How does an antibody grip a surface that mixes charges, polar groups and exposed hydrocarbon? This site on a TonB family protein from Burkholderiaceae spreads that mixture over strands, a helix and the chain's tail, and every polar group a binder covers gives up water and needs something in return. All structures and binding outcomes here are computed, not measured.

Target sequence: MQVSAPKNVPTLQCNFVKPDYPSMSRRRGESGTAYIHFVVGVTGKIESVDLEKSSGYPRLDDAARDAMRSTTCRPYIENGQAIRAARTQPYNFGLTD

Starting antibody Fv: VH: QVQLQESGPGLVKPSETLSLTCTVSGFSVSRHQWHWVRQAPGKGLEWLGVIRPGGSTTYNTPFTSRLTISVDTSKNQFSLKLSSVTAADTAVYYCAREDGDSLDHWGQGTLVTVSS VL: EIVLTQSPDFQSVTPKEKVTITCRASQSVIMALHWYQQKPDQSPKLLIKHAEYLESGIPSRFSGSGSGTDFTLTINSLEAEDAATYYCQQSYNKISTFGQGTKLEIK

Structure prediction before any mutation:
Amino acid sequence: MQVSAPKNVPTLQCNFVKPDYPSMSRRRGESGTAYIHFVVGVTGKIESVDLEKSSGYPRLDDAARDAMRSTTCRPYIENGQAIRAARTQPYNFGLTD
Amino acid sequence: QVQLQESGPGLVKPSETLSLTCTVSGFSVSRHQWHWVRQAPGKGLEWLGVIRPGGSTTYNTPFTSRLTISVDTSKNQFSLKLSSVTAADTAVYYCAREDGDSLDHWGQGTLVTVSS
Amino acid sequence: EIVLTQSPDFQSVTPKEKVTITCRASQSVIMALHWYQQKPDQSPKLLIKHAEYLESGIPSRFSGSGSGTDFTLTINSLEAEDAATYYCQQSYNKISTFGQGTKLEIK
């Protein structure tokens, strides 16, 4: 039971959810960017969510995964057919003060 | 209002140690990652290293034996020491703040000339 | 070691033109690529973070795109004050690197 490898695409139409900045991370001054690799299935549902590069902090990485899991996307259409598509999404956790 | 200001001697003799301090206003040095970057006259930017909360450092490969970056939390400063300097170390030295993953605030830069 | 190669090294441009600068990484940096502007005798200034996200306070004529190894900075209608040197920077590795720079000047 094999599926075709998803195609890396330059853009996907998604309603990305902004991650919640964990309060413990904010208090401890933890910052960084998590890079999440995700696959959109032929129906537009997120099929996989993988941490491609850690922010340096597990709490931030978990917040990024949760945000990606809550994201909805349009199916990626190529030649009139929906295909499985993949991209990497950065989730930046910056401190203002 | 974030401000970073480099300070230190503008002239250093060959074989001696270049020592610079970055004074930080508006943020705690203990909450961000702090970088040193330099630029030789007429040349591009060269990344030197970073110090993180907790004191861990990473140095660019050519500098691992000569470079020390440290933090003084009581003065809200971080510092660079580069030993055994030559004329090739003549450059404008910048300190910079990393927030998240990019360098969002930079000092004005200070020229250090290595000459006898 | 990740080498960033910018193109072109130098470009003379006319105001109001669209300008495109490229940055190619020797290996994938995914989206961990940032753009800086440095005007003569000034410190670098962050323009674009994570390939495509405009820094607060930067004019909307600047935009970025790309992922992996190929990245582009675009200035959609060049202003005279955009004469500067532009650098890309990768933060993918613990040891960060900058591109060699692209100098823009006004005709």

Numbering runs sequentially along each chain. Each variant is built from and compared with the working design, the best so far.

## Variant 1

What does heavy D99R + light I30M do to the interaction?

Result: It is predicted to loosen it greatly.

Heavy Asp99 hydrogen-bonds to the backbone of target Leu95, while light Ile30 rests against target Tyr35, Lys53 and Thr88. The variant cannot be placed reliably on the target. Either the charge reversal or the longer, more flexible methionine could be responsible.

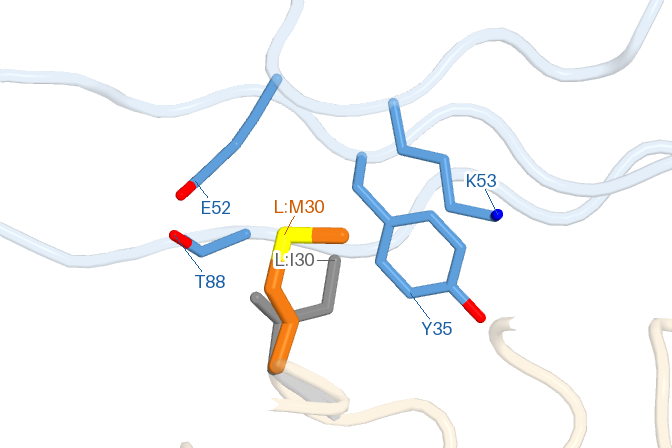
Light I30M beside target Tyr35, Glu52, Lys53 and Thr88, with the old side chain gray, the new one orange and target residues blue. The close-ups each come from a single predicted structure, whose polar contacts are dashed; a bond that most other predictions lack is treated as absent in the text.

## Variant 2

If the binder carried light N93D, would its binding get stronger?

Result: No, predicted binding stays about the same.

Neither asparagine nor aspartate keeps a lasting contact with the target, so the added charge probably has little to act on. The substitution is not kept.

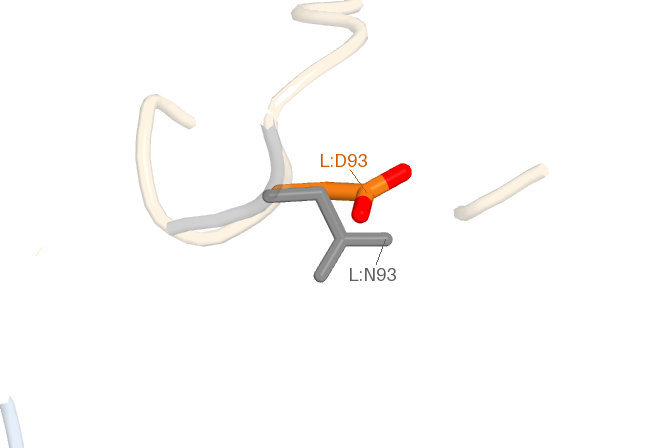
Light N93D, with no target residue near enough to draw.

## Variant 3

Is heavy L103F + light Y53F a gain or a loss for binding?

Result: Seemingly neither; the prediction is a wash.

Heavy 103 has no steady contact either way. Light Phe53 still covers target Pro90 but lacks the hydroxyl that bonded to target Gln89. Heavy Asp99 and light His50 also lose contacts, so a contact can evidently disappear without a net cost. The starting design stays.

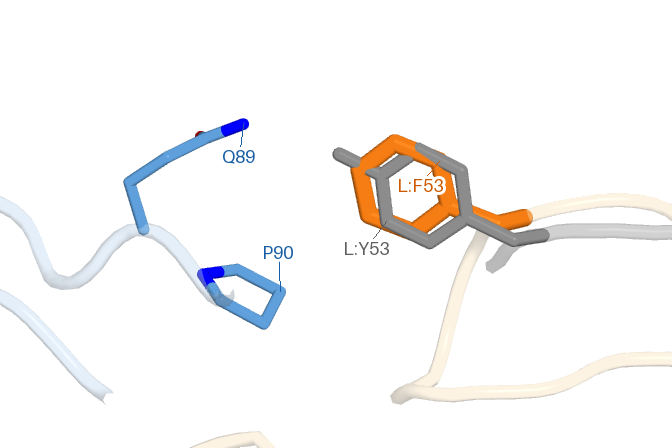
Light Y53F with target Gln89 and Pro90.

## Variant 4

How would you characterise the outcome of heavy G26A + heavy F27L + light E52I?

Result: Improved binding, as modelled.

Heavy Ala26, like the glycine, only grazes target Asp97. Heavy Leu27 does the same, where phenylalanine lay against target Thr96 and Asp97. Light Ile52 gives up a salt bridge to target Arg87. Elsewhere, light His50 gains a hydrogen bond to target Tyr35, while heavy Arg31 and Asp99 lose theirs to the target backbone. These changes, mostly losses, do not explain the improvement. All three substitutions enter the working design.

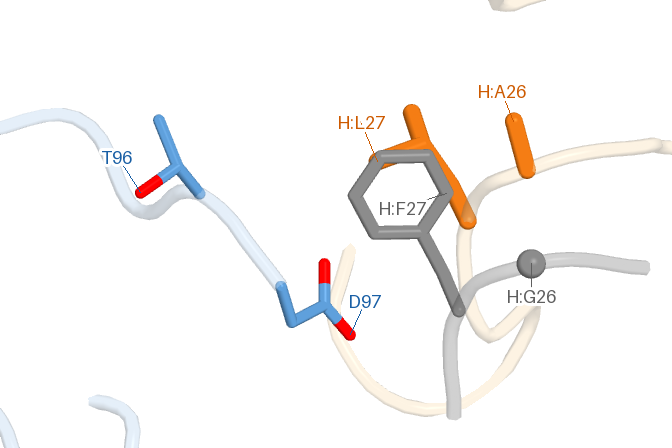
Heavy G26A + F27L near target Thr96 and Asp97.

## Variant 5

Would heavy S28I make a stronger or a weaker candidate?

Result: Stronger, by the prediction.

Serine hardly reaches target Asp97. Isoleucine lies against it, and their backbones share a hydrogen bond. Heavy Arg31 also regains its bond to the backbone of target Arg26. How can a side chain promote a backbone bond? Isoleucine branches close to the main chain and may steady the loop in a suitable shape. It is carried forward.

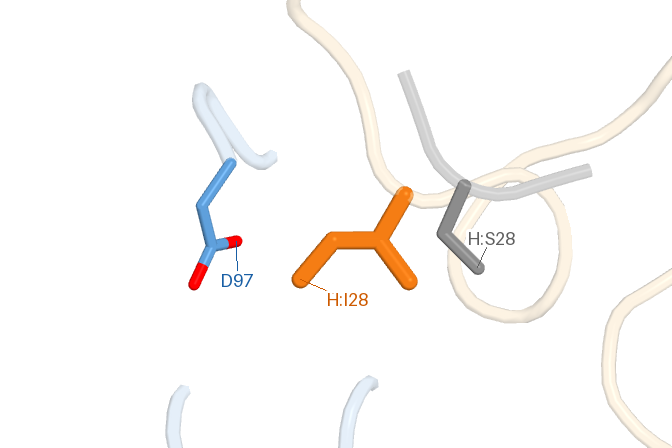
Heavy S28I beside target Asp97.

## Variant 6

Does light I30V + A32E give the target a stronger partner than the working design?

Result: No, a far weaker one is predicted.

Light Ile30 and Ala32 both touch the ring of target Tyr35, and the variant has no dependable placement. Valine removes some hydrocarbon, while glutamate puts bulk and charge where a methyl group sat. Crowding is plausible, but the two effects are not separated.

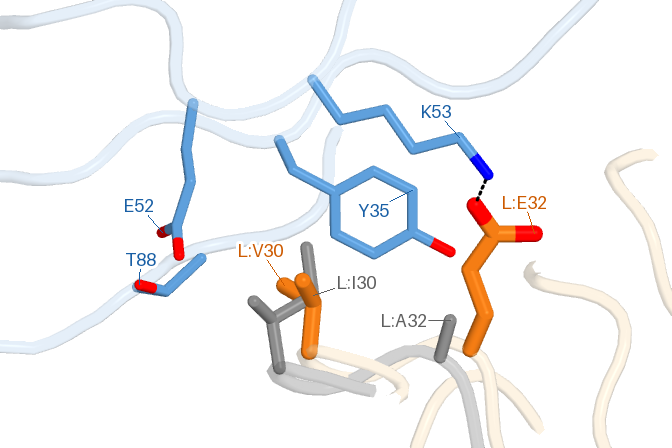
Light I30V + A32E with target Tyr35, Glu52, Lys53 and Thr88.

## Variant 7

What does light Y92L do to the interaction?

Result: It loosens the modelled interaction.

Leucine keeps tyrosine's contact with target Lys53, and its backbone adds a hydrogen bond there. However, light Ile30 and Met31 both lose contact with target Tyr35, with Ile30 now touching target Thr88. The larger aromatic side chain may help hold those neighbours in place.

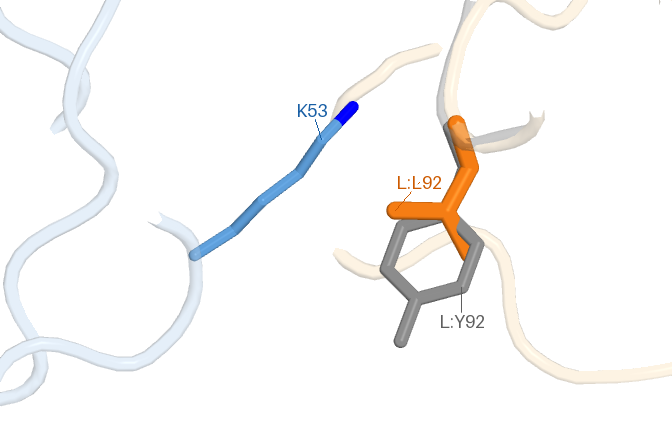
Light Y92L beside target Lys53.

## Variant 8

If the binder carried light I30Q, would it bind more strongly?

Result: No, binding is expected to weaken sharply.

Isoleucine fits against target Tyr35, Glu52 and Lys53; with glutamine, no trustworthy complex emerges. Why might a polar residue fail beside charged ones? Their side chains have hydrocarbon stems, which together with the tyrosine ring probably suit a compact nonpolar partner better than a flexible amide.

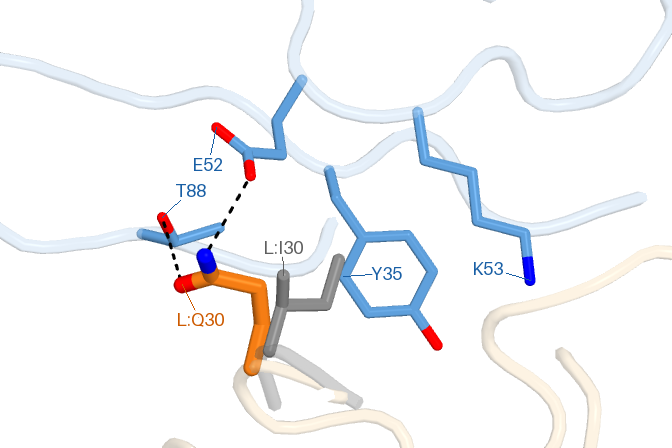
Light I30Q among target Tyr35, Glu52, Lys53 and Thr88.

## Variant 9

Is heavy D101V a gain or a loss for binding?

Result: A large predicted loss.

Aspartate touches target Tyr35 and hydrogen-bonds to it, whereas the valine variant's position on the target is uncertain. The missing bond is a tempting explanation, but a substitution adds something too: valine's branched, nonpolar side chain may crowd this spot or distort the loop.

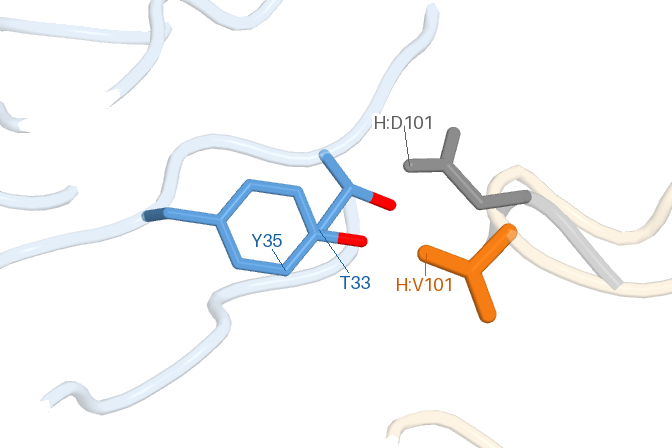
Heavy D101V, laid onto the working design's pose, with target Thr33 and Tyr35.

## Variant 10

How would you describe binding after heavy L27F + R97L + G100A?

Result: Severely impaired, as computed.

Heavy 27 shifts from target Asp97 to Thr96. Heavy Leu97 also meets that threonine, but loses arginine's bond to the backbone of target Leu95. Heavy Ala100 touches target Gly32, and its backbone bond moves from target Asn92 to Thr33. Meanwhile, heavy Ile28 releases target Asp97, and heavy Asp99 comes close to that like charge. A displaced target tail and charge repulsion may explain the loss, though no single substitution can be blamed.

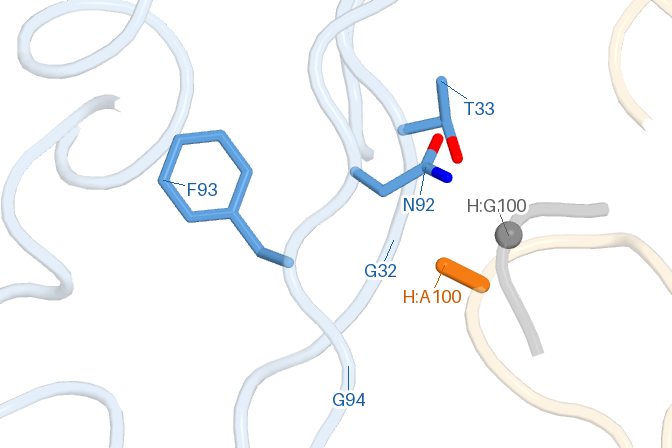
Heavy G100A with target Gly32, Thr33, Asn92, Phe93 and Gly94.

## Variant 11

Does heavy R31I + light H50F give the target a stronger partner?

Result: No, a much weaker one in the prediction.

Heavy Arg31 bonds to the backbone of target Arg26, leans on target Leu95 and forms a salt bridge with target Asp97. Light His50 hydrogen-bonds to target Tyr35. Neither nonpolar replacement can supply those polar interactions, which may be why no convincing bound arrangement appears.

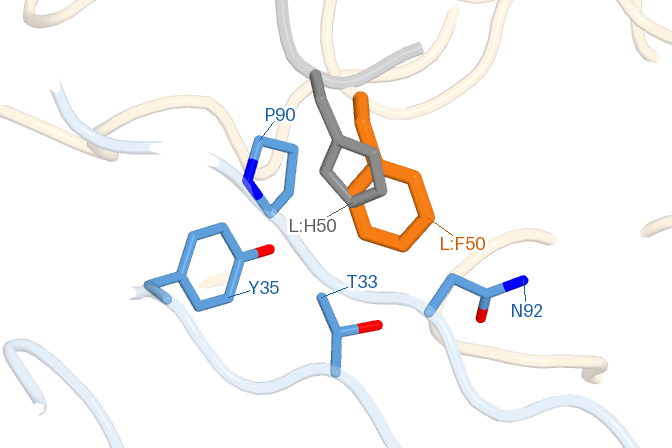
Light H50F with target Thr33, Tyr35, Pro90 and Asn92.

## Variant 12

Would heavy H32Y + light I30D + light Y53F make a stronger or a weaker candidate?

Result: Far weaker, the prediction suggests.

Heavy His32 touches target Leu95 and bonds to the backbone of target Asp97; light Tyr53 bonds to target Arg87 and Gln89. The new contacts cannot be read reliably. Light Y53F is tolerated in variant 3, so suspicion falls more on the bulkier heavy Tyr32 or on charged light Asp30 facing target Glu52.

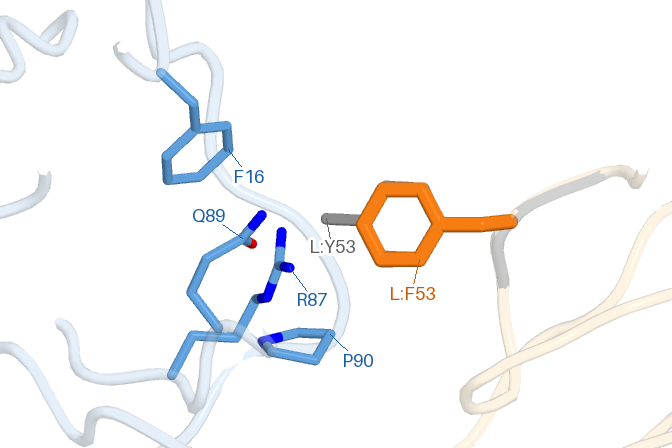
Light Y53F, laid onto the working design's pose, with target Phe16, Arg87, Gln89 and Pro90.

## Variant 13

What does heavy D101G + light I52E do to the interaction?

Result: It tightens the predicted interaction.

Light Glu52 restores the salt bridge to target Arg87, which isoleucine only brushed. Heavy Gly101 gives up aspartate's contacts with target Tyr35, and the backbone bond of heavy Gly100 moves from target Asn92 to Thr33. The salt bridge, a freer loop or both may account for the gain. Since the aspartate can be spared here, variant 9 probably suffers from valine's shape. Both substitutions join the working design.

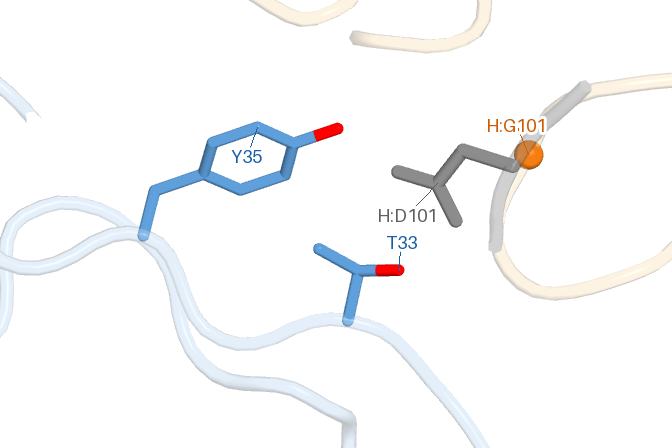
Heavy D101G near target Thr33 and Tyr35.

## Variant 14

If the binder carried heavy L27G + heavy I28T + light I30V, would binding strengthen?

Result: No, computed binding weakens greatly.

Heavy Gly27 and Thr28 merely skim target Asp97, and the bond between backbones disappears. Heavy Arg31 and His32 also let go of target Leu95. Light Val30 keeps target Tyr35 and Glu52 but loses Lys53. Smaller side chains seem to erode both patches at once.

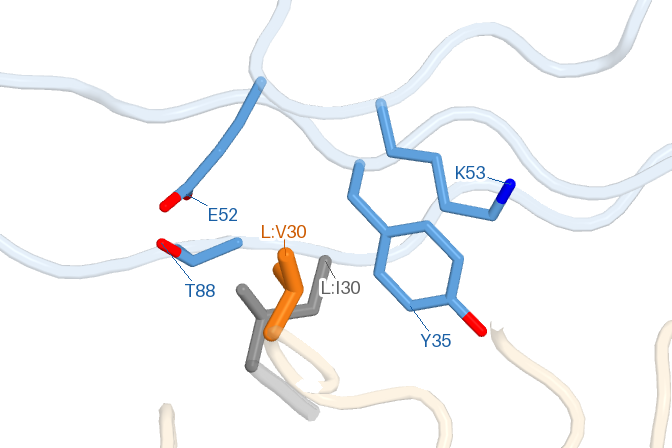
Light I30V with target Tyr35, Glu52, Lys53 and Thr88.

## Variant 15

Is heavy R31D + light Y92W a gain or a loss?

Result: A steep loss in modelled binding.

The variant yields no reliable complex. Aspartate would face target Asp97 with a like charge where arginine formed a salt bridge, and tryptophan may be too large for tyrosine's place against target Lys53. Repulsion is plausible, but is not tested alone.

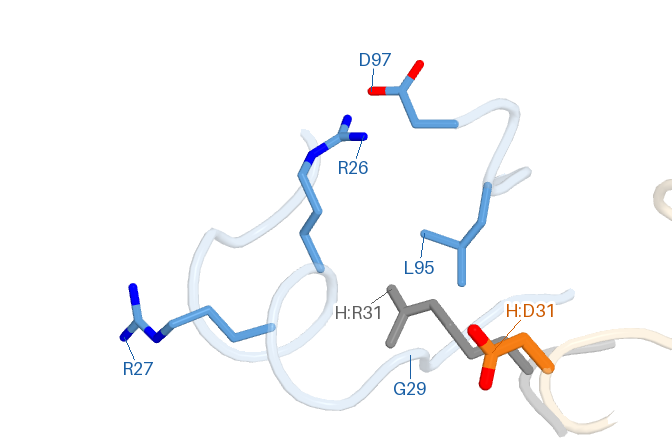
Heavy R31D with target Arg26, Arg27, Gly29, Leu95 and Asp97.

## Variant 16

How would you characterise the outcome of heavy L27F + I28S?

Result: Greatly impaired binding is predicted.

Heavy Phe27 touches target Asp97 but loses leucine's contact with target Thr96. Heavy Ser28 loses both the close fit and the backbone bond to target Asp97. This mirrors variant 5 and points toward heavy 28, although phenylalanine may contribute.

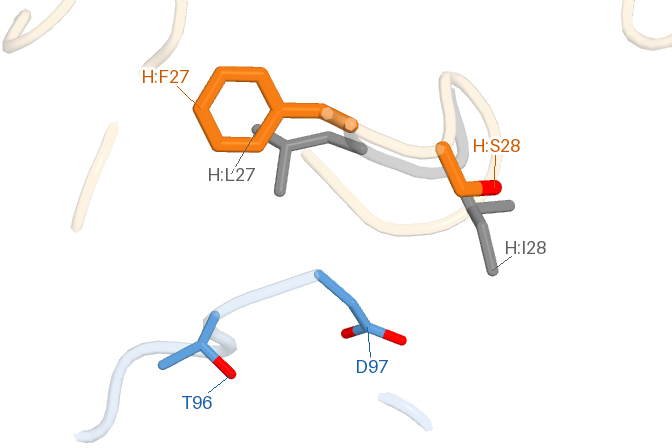
Heavy L27F + I28S beside target Thr96 and Asp97.

## What does this target want?

The best design is variant 13, which carries heavy G26A + F27L + S28I + D101G, with light 52 back at its original glutamate. It is predicted to bind far better than the start, and its interface is modelled with confidence.

Final sequence: VH: QVQLQESGPGLVKPSETLSLTCTVSALIVSRHQWHWVRQAPGKGLEWLGVIRPGGSTTYNTPFTSRLTISVDTSKNQFSLKLSSVTAADTAVYYCAREDGGSLDHWGQGTLVTVSS VL: EIVLTQSPDFQSVTPKEKVTITCRASQSVIMALHWYQQKPDQSPKLLIKHAEYLESGIPSRFSGSGSGTDFTLTINSLEAEDAATYYCQQSYNKISTFGQGTKLEIK

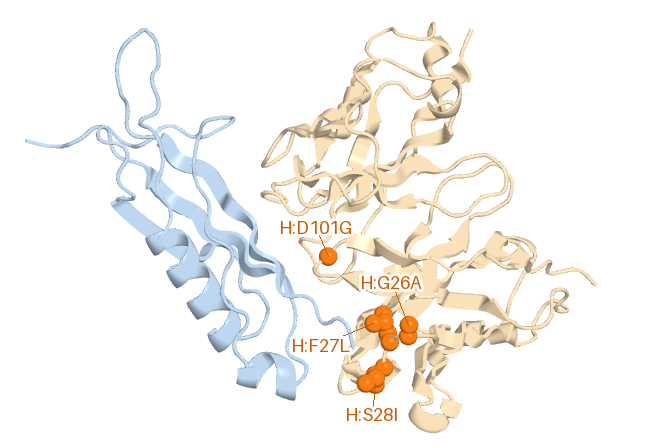
The final complex, with the target pale blue, the binder pale orange and side chains that differ from the start as orange spheres.

Along the target's tail, from Leu95 to Asp97, the predictions favor aliphatic side chains at heavy 27 and 28, with the clearest evidence for Ile28. They also favor keeping heavy Arg31 for its salt bridge, heavy His32 for close contact and heavy Arg97 for its bond to the target backbone, although these three are only changed alongside other residues.

Around target Tyr35, they favor nonpolar light Ile30, small light Ala32 and hydrogen-bonding light His50, with aromatic light Tyr92 against target Lys53. The best design also pairs acidic light Glu52 with target Arg87, lays the ring of light Tyr53 on target Pro90 and has glycines at heavy 100 and 101.

The predictions argue against a polar residue at light 30, valine at heavy 101 and leucine at light 92. Less directly, they discourage shrinking heavy 27 and 28 or bringing a negative charge toward target Asp97.